# Mutations in a nanobody against glycine cleavage system H protein

The target was bacterial glycine cleavage system H protein.

Target sequence: MEYEGYVFPDDLKYEKNHFWAKMEGDLVVTGATEFISKQAGEITFVDLPEEGDDASQGKPYGSIESGKWVGRIYAVVSGEIVEVNSLLEDEPEKMNESPYGEAWICKIRPSNLEEEMKALMDPNDAFKDFIKEEIRKIEEQKK

Starting nanobody, numbered sequentially along the chain: QVQLVESGGGLVQPGRSLRLSCAASGYPGTPLQMAWYRQAPGKQRELVASIRSSGRTRYADSVKGRFTISRDNGKNTVYLQMNSLKPEDTAVYYCNVGFGEYWGQGTQVTVSS

Predicted complex (target, then binder):
């Protein structure tokens, strides 16, 4: 799906802080959407989630930094973090270049998968309305 | 009701030491991250040091080798040992938990001869 100059792959689910989720076997893979990287500009540092930590859906467990911008990494589902993408420690700009591919952030063994996946957004017309409102908020802040 | 209370600030001469502490009362479980930030007058708030529940640390370049962050997970308390203090370390130091989720009110550190 493309909407307002942003790409949102059809095979992913999304959450309100602009992170994506994908099933990979029994694990949930997550990363930042293109909406994050285009707002941030060139990303210079990622404070990754840590393997063995417990994530809680909707709570911050890392951060993303660029020049004058600092954002938080929010968990798409609750569970144990079993793998992190150490590439982002050395090449944080991959989040700008390949947000849906090489720049995945971590993999989570979910603790409440069925219920929490229902809370995520599919890339449908309701999601387009959500993105439209998010764009409007950003443009109002720039005034 | 999460409350962050900093202590240990003060006025010291250059080259001396201070130890800051911050307890995160009411926080559910063990915070994944605890950190110290500082803000000097007319400047932006900047990270000084952070520590994960695993013990993994990160420091600003300006404080590496002089400051040490540590934590007591049993008390949800974070510490900052500040050695070889310089006038440029003068700032309000803020405790932070949860990657910006909660902030303390700050404690003043002043380094002056």
């Amino acid at each position: 799906m493309e909407y307002e100059g942003y790409v949102f792959p059809d095979d992913l689910k999304y959450e309100k802080n602009h992170f994506w989720a994908k099933m990979e076997g029994d694990l949930v893979v997550t990363g930042a959407t293109e909406f994050i990287s285009k707002q941030a500009g060139e990303i210079t540092f990622v404070d990754l989630p840590e393997e063995g930590d417990d994530a809680s859906q909707g709570k911050p467990y890392g951060s993303i930094e660029s020049g004058k911008w600092v954002g938080r990494i929010y968990a798409v589902v609750s569970g144990e973090i079993v793998e992190v993408n150490s590439l982002l420690e050395d090449e944080p700009e991959k989040m700008n270049e390949s947000p849906y591919g090489e720049a995945w952030i971590c993999k989570i063994r979910p603790s409440n998968l069925e219920e929490e996946m229902k809370a995520l957004m599919d890339p449908n017309d309701a999601f387009k309305d959500f993105i439209k409102e998010e764009i409007r908020k950003i443009e109002e802040q720039k005034k | 009701q999460v409350q962050l209370v900093e202590s240990g600030g003060g006025l010291v001469q250059p080259g001396r030491s201070l130890r800051l502490s911050c307890a995160a009362s009411g926080y559910p479980g063990t915070p994944l991250q605890m950190a110290w930030y500082r803000q000097a007058p007319g400047k932006q708030r900047e990270l000084v040091a952070s520590i994960r529940s695993s013990g993994r640390t990160r420091y600003a370049d300006s404080v590496k080798g002089r400051f040490t962050i540590s934590r007591d997970n049993g008390k949800n308390t974070v510490y900052l040992q500040m050695n070889s203090l310089k006038p440029e370390d003068t700032a309000v130091y803020y405790c932070n938990v949860g990657f910006g989720e909660y902030w303390g009110q700050g404690t003043q550190v002043t380094v002056s001869s």

All binding outcomes were computed from predicted structures, and none was measured.

## Variant 1: F99L

Binder F99, in CDR3, lay against target P60, Y61 and G62, and its backbone hydrogen-bonded to R72. The predicted affinity conferred by F99L trailed far behind that of the running best, the starting design. No reliable pose emerged, suggesting that leucine could not replace the broad aromatic face.

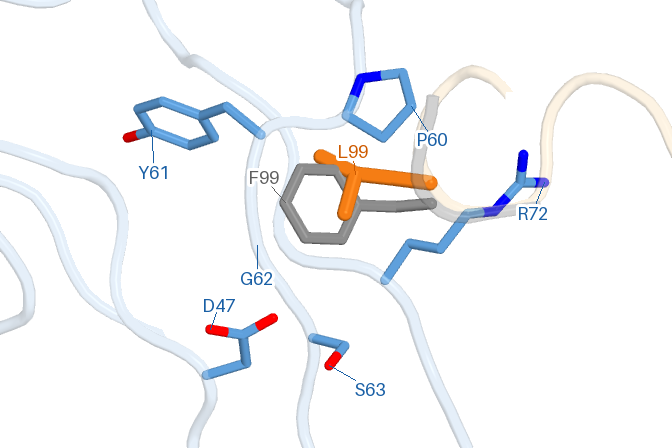
F99L, with the old side chain gray, the new one orange, and target residues including P60, Y61 and R72 blue. Only one of the repeated predictions is pictured each time, with dashes for its possible hydrogen bonds; the text follows the consensus of the predictions, so the two can differ.

## Variant 2: L32F

Binder L32, in CDR1, rested on target D53 and Y61. The L32F form was predicted to grip the target far less tightly. It could not be placed confidently, perhaps because the ring was too bulky.

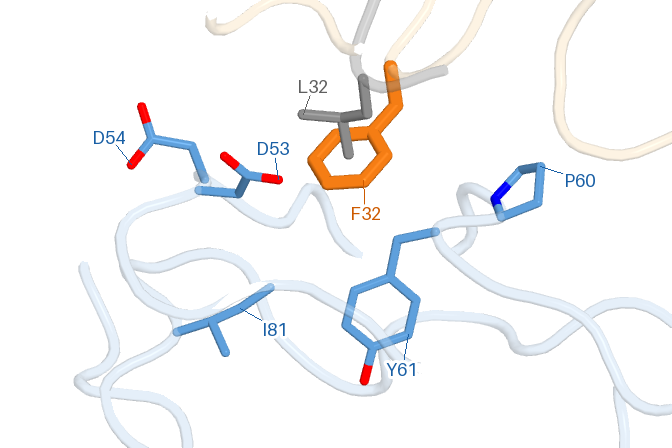
L32F beside target D53, P60 and Y61.

## Variant 3: R52P

Binder R52, in CDR2, formed a salt bridge with target D47, hydrogen-bonded to the L48 backbone and leaned on E50. The R52P variant was expected to bind far less avidly than the running best. Its pose was uncertain. Proline offers neither charge nor a hydrogen-bond donor, and may also have distorted the backbone.

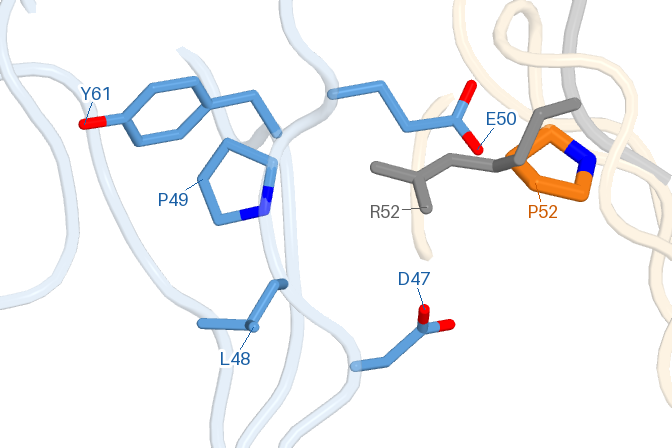
R52P laid onto the earlier design's pose, near target D47, L48 and E50.

## Variant 4: R58K

Binder R58, in CDR2, touched target F45 and paired with E65. Benchmarked against the running best, R58K ranked lower for predicted binding. Lysine kept the F45 contact and engaged target D47 and the V46 backbone, but lost E65, which arginine's longer reach probably served better.

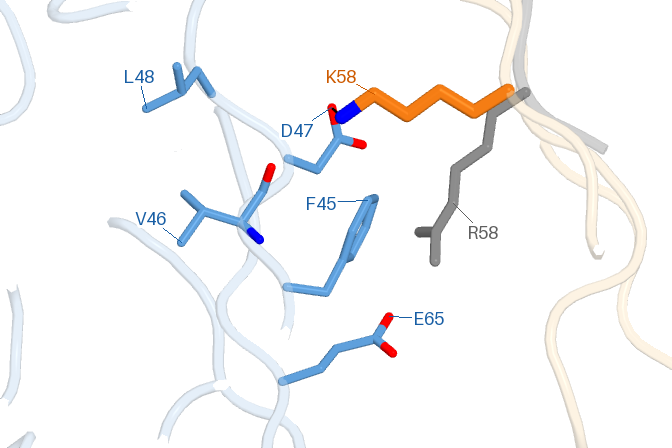
R58K among target F45, V46, D47 and E65.

## Variant 5: Q33E and F99W

Binder Q33, in CDR1, had no lasting target contact, while F99 covered target P60 to G62. With Q33E and F99W, predicted engagement intensified, and both mutations entered the running best.

W99 kept the old contacts, added a hydrogen bond to target D47 and packed against R72; binder E33 made no steady contact. The larger indole and its NH donor plausibly explained the gain, although neither mutation was tested alone.

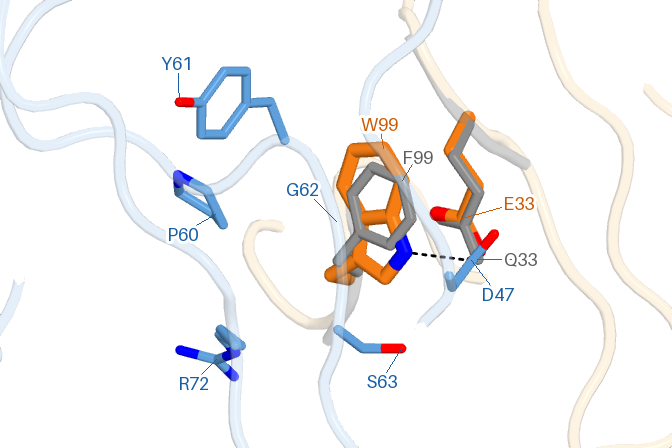
F99W and Q33E, with target D47, P60, Y61 and R72.

## Variant 6: L32F and G100Q

Binder L32 sat on target D53 and Y61, and G100, in CDR3, grazed target R72. In the prediction, L32F with G100Q left the binder holding far less tightly. No dependable pose formed. L32F had already done similar damage alone, so the effect of G100Q remained unclear.

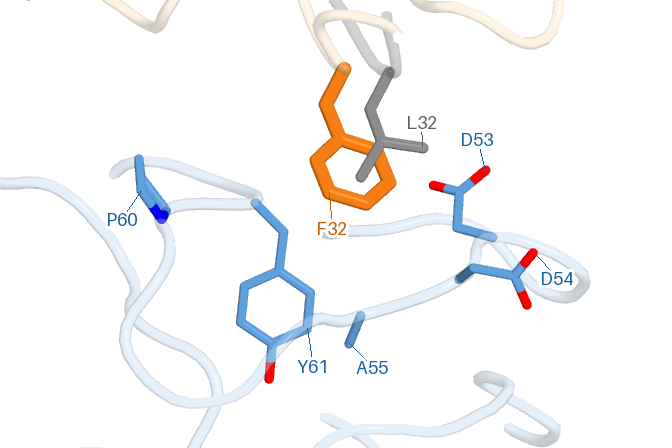
L32F near target D53, D54 and Y61.

## Variant 7: L32P and E101V

Binder L32 contacted target D53 and Y61, while E101, in CDR3, formed a salt bridge with target K59. The computed affinity conferred by L32P and E101V fell far below that of the running best.

P32 only brushed target D53, V101 traded the salt bridge for contact with target P60, and binder R56 lost a bridge to target D47. Lost packing and lost charge pairing probably both contributed.

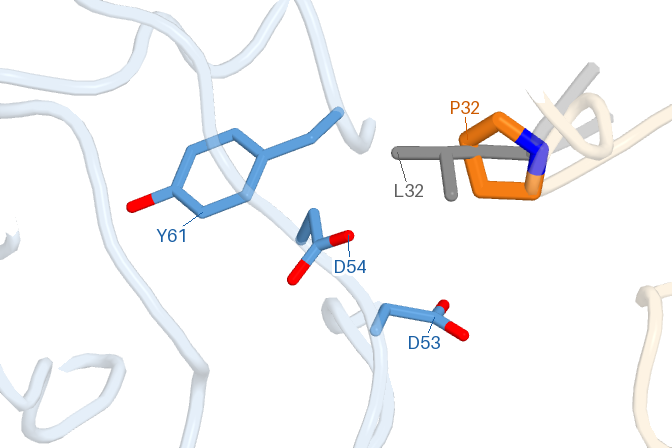
L32P beside target D53, D54 and Y61.

## Variant 8: L32R and S53N

Binder L32 lay against target D53 and Y61, and binder S53, in CDR2, skimmed that same aspartate. The form carrying L32R and S53N was predicted to grip far less tightly.

R32 hydrogen-bonded to the target D54 backbone, N53 grazed target E50 and D53, and binder E101 lost its bridge to target K59. The new hydrogen bond apparently could not repay the lost packing and bridge.

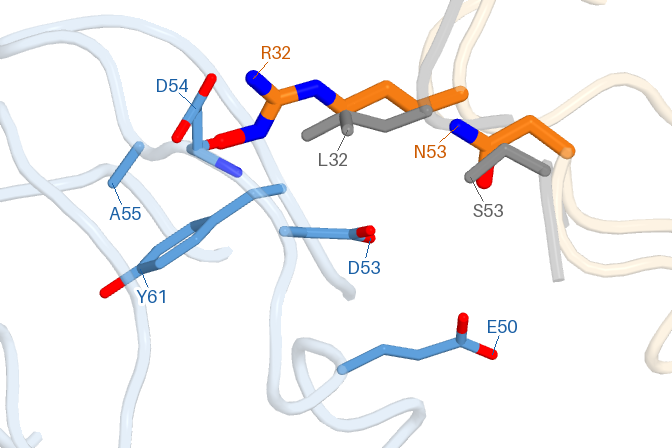
L32R and S53N, with target E50, D53, D54 and Y61.

## Variant 9: L32M

Methionine replaced the binder leucine resting on target D53 and Y61. The L32M variant was expected to bind less avidly than the running best. M32 kept both partners, so the contacts did not explain the decline; its greater flexibility may have carried a cost.

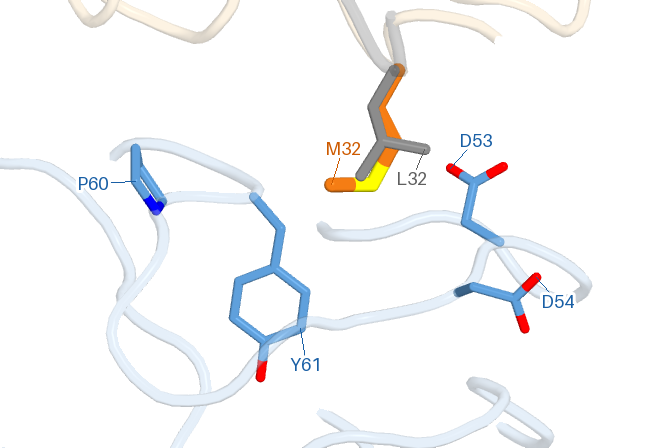
L32M beside target D53 and Y61.

## Variant 10: R52W

Binder R52 engaged target D47, L48 and E50. Against the running best, R52W ranked far lower for computed binding. No convincing pose appeared, plausibly because a bulky, neutral ring suited this acidic patch poorly.

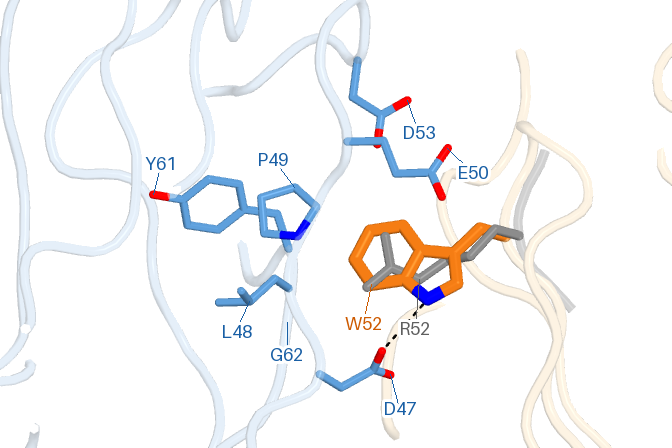
R52W among target D47, L48, E50 and Y61.

## Variant 11: L32F and E101L

Binder L32 touched target D53 and Y61, and E101 paired with target K59. With L32F and E101L, modelled engagement faded sharply. The binder's placement was unreliable. L32F could have accounted for this alone, though removing the charge at 101 may have contributed.

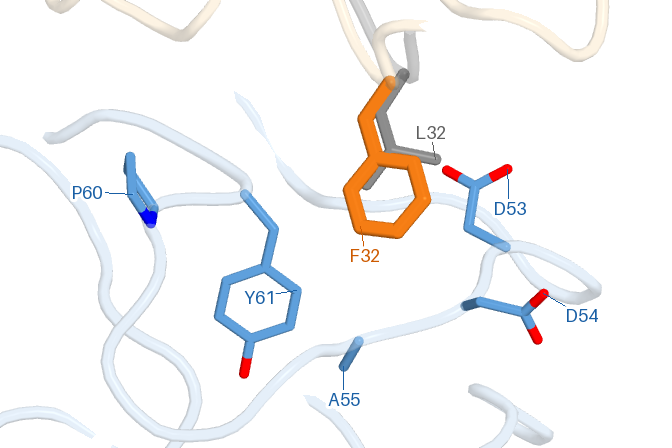
L32F with target D53, P60 and Y61.

## Variant 12: R56N and R58M

In the binder's CDR2, R56 formed salt bridges with target D47 and E50, while R58 met target F45 and E65. R56N with R58M was predicted to leave the binder holding less tightly.

N56 hydrogen-bonded to target E50, and M58 lay against target F45 and D47. Both positions stayed in contact, so losing their positive charges probably caused the decline.

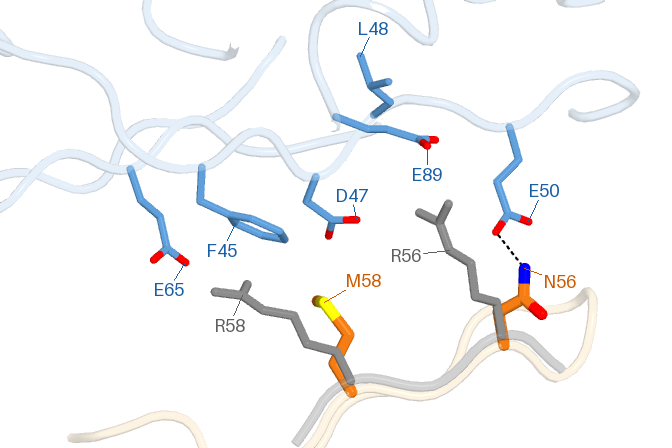
R56N and R58M near target F45, D47, E50 and E65.

## Variant 13: R56Y and G98F

Binder R56 paired with target D47 and E50, and G98, in CDR3, lightly touched target P60. The predicted affinity conferred by R56Y and G98F lagged far behind that of the running best. The pose was unresolved. Lost charge, crowding at the former glycine, or both could have been responsible.

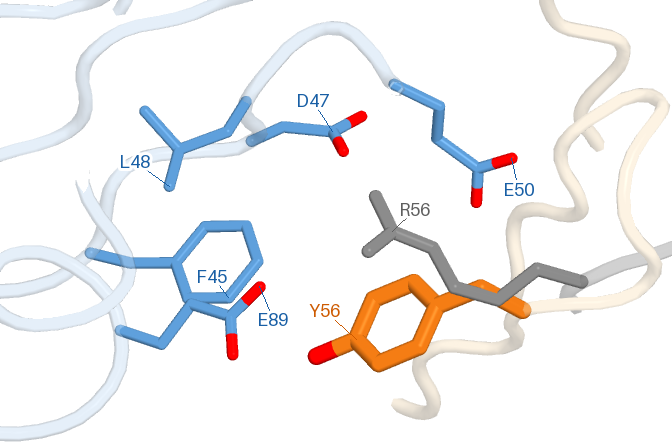
R56Y near target D47, E50 and E89.

## Variant 14: L32P and W99I

Binder L32 met target D53 and Y61, while W99 engaged target D47, P60 to G62, and R72. The form with L32P and W99I was modelled as gripping far less tightly. No trustworthy pose emerged, possibly because both mutations removed packing around target Y61.

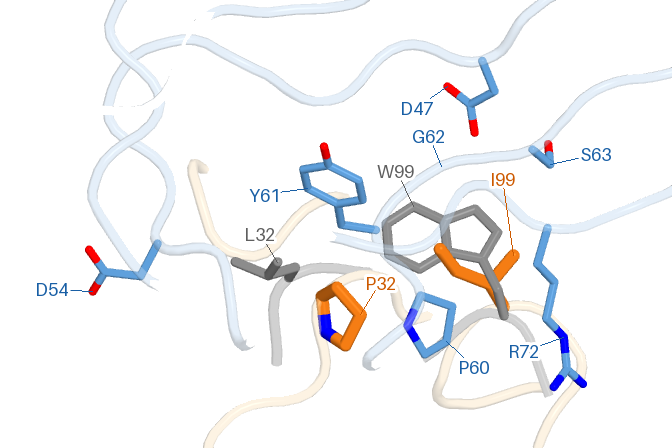
W99I and L32P, with target D47, P60, Y61 and R72.

## Variant 15: R52N and W99E

Binder R52 and W99 both reached target D47, through a salt bridge and a hydrogen bond respectively. The variant with R52N and W99E was expected to bind far less avidly than the running best. Its placement was uncertain. Removing a cation and swapping a ring for an anion likely clashed with the surface's acidity.

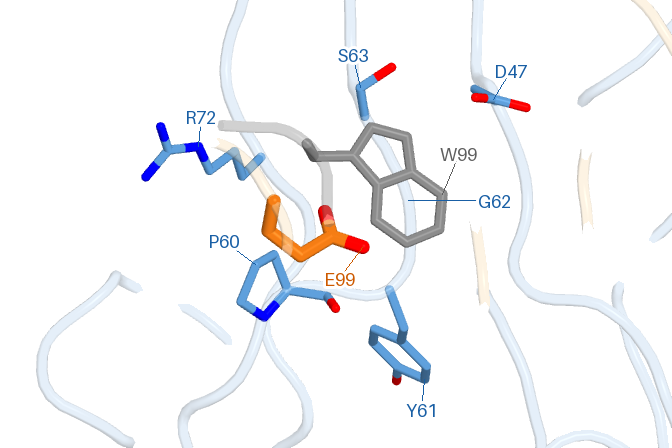
W99E laid onto the earlier design's pose, near target D47, Y61 and R72.

## Variant 16: R52Y and W99F

Binder R52 contacted target D47, L48 and E50, and W99 spanned target D47, P60 to G62, and R72. Benchmarked against the running best, R52Y with W99F ranked far lower for predicted binding. No reliable pose formed. Phenylalanine had served at 99 in the starting design, making R52Y the likelier main cause.

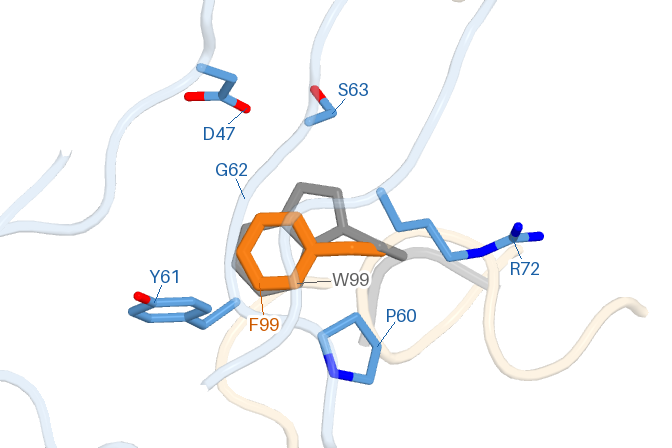
W99F among target D47, P60, Y61 and R72.

## Variant 17: L32I and S53Y

Binder L32 rested on target D53 and Y61, while binder S53 grazed the aspartate. With L32I and S53Y, predicted engagement faded greatly. I32 merely brushed target D54, and Y53 found no steady partner. Isoleucine's branching near the backbone may have spoiled the packing, but the mutations were not separated.

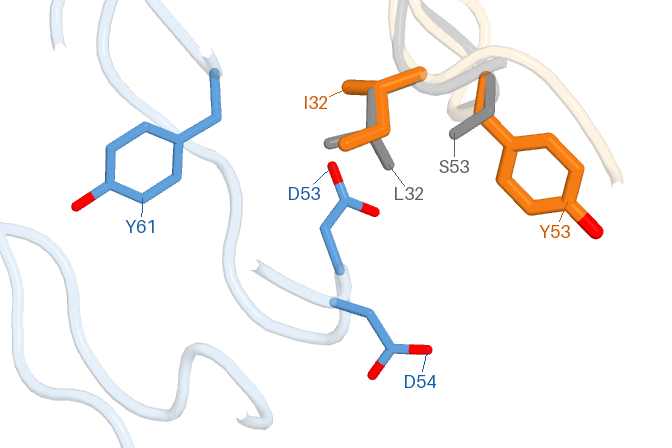
L32I and S53Y beside target D53, D54 and Y61.

## Variant 18: S53K

Binder S53 made only glancing contact with target D53. S53K was predicted to leave the binder holding the target more tightly, and it joined the running best.

K53 still only grazed the aspartate, so its direct contacts did not explain the gain. Added positive charge near an acidic surface may have helped at longer range.

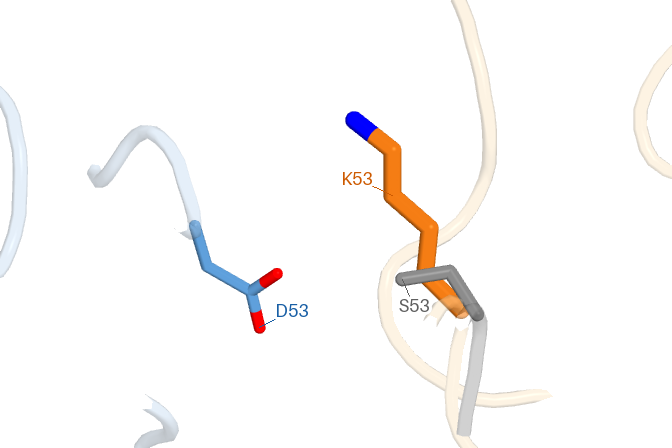
Binder mutation S53K beside target D53.

## The resulting design

The overall best carried Q33E, S53K and F99W. It ranked far above the start for predicted binding, with a confidently modelled interface.

Final sequence: QVQLVESGGGLVQPGRSLRLSCAASGYPGTPLEMAWYRQAPGKQRELVASIRKSGRTRYADSVKGRFTISRDNGKNTVYLQMNSLKPEDTAVYYCNVGWGEYWGQGTQVTVSS

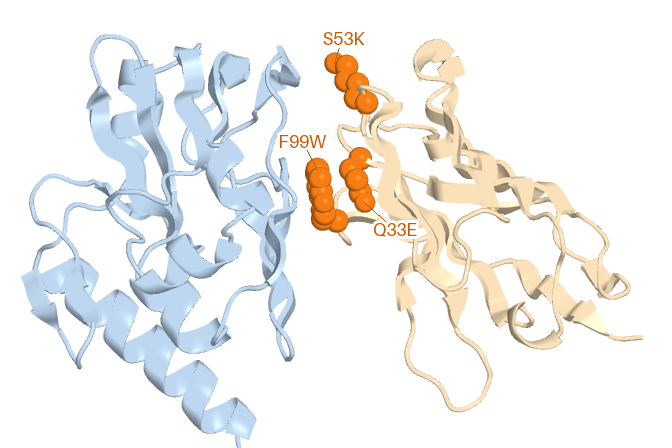
The final complex, with the target pale blue, the binder pale orange and side chains that differ from the start as orange spheres.

## What the predictions favored

The predictions favored a positively charged CDR2 facing the target's acidic residues. In the final model, binder R52 bridged to target D47 and D53, R56 to target E50, and R58 to target D47 and E65. Binder S54 hydrogen-bonded to target E50, and lysine was preferred to serine at binder position 53.

Around target Y61, the models favored leucine at binder position 32 and a large aromatic at 99, where tryptophan also hydrogen-bonded to target D47. Binder E101 supplied an acidic partner for target K59.

The changes to avoid, on these predictions, were replacing binder L32 or R52, shortening or neutralizing the other CDR2 arginines at the interface, and removing the ring at 99. Enlarging binder G98 or G100 and making E101 hydrophobic also accompanied large losses, but were only tried alongside other mutations.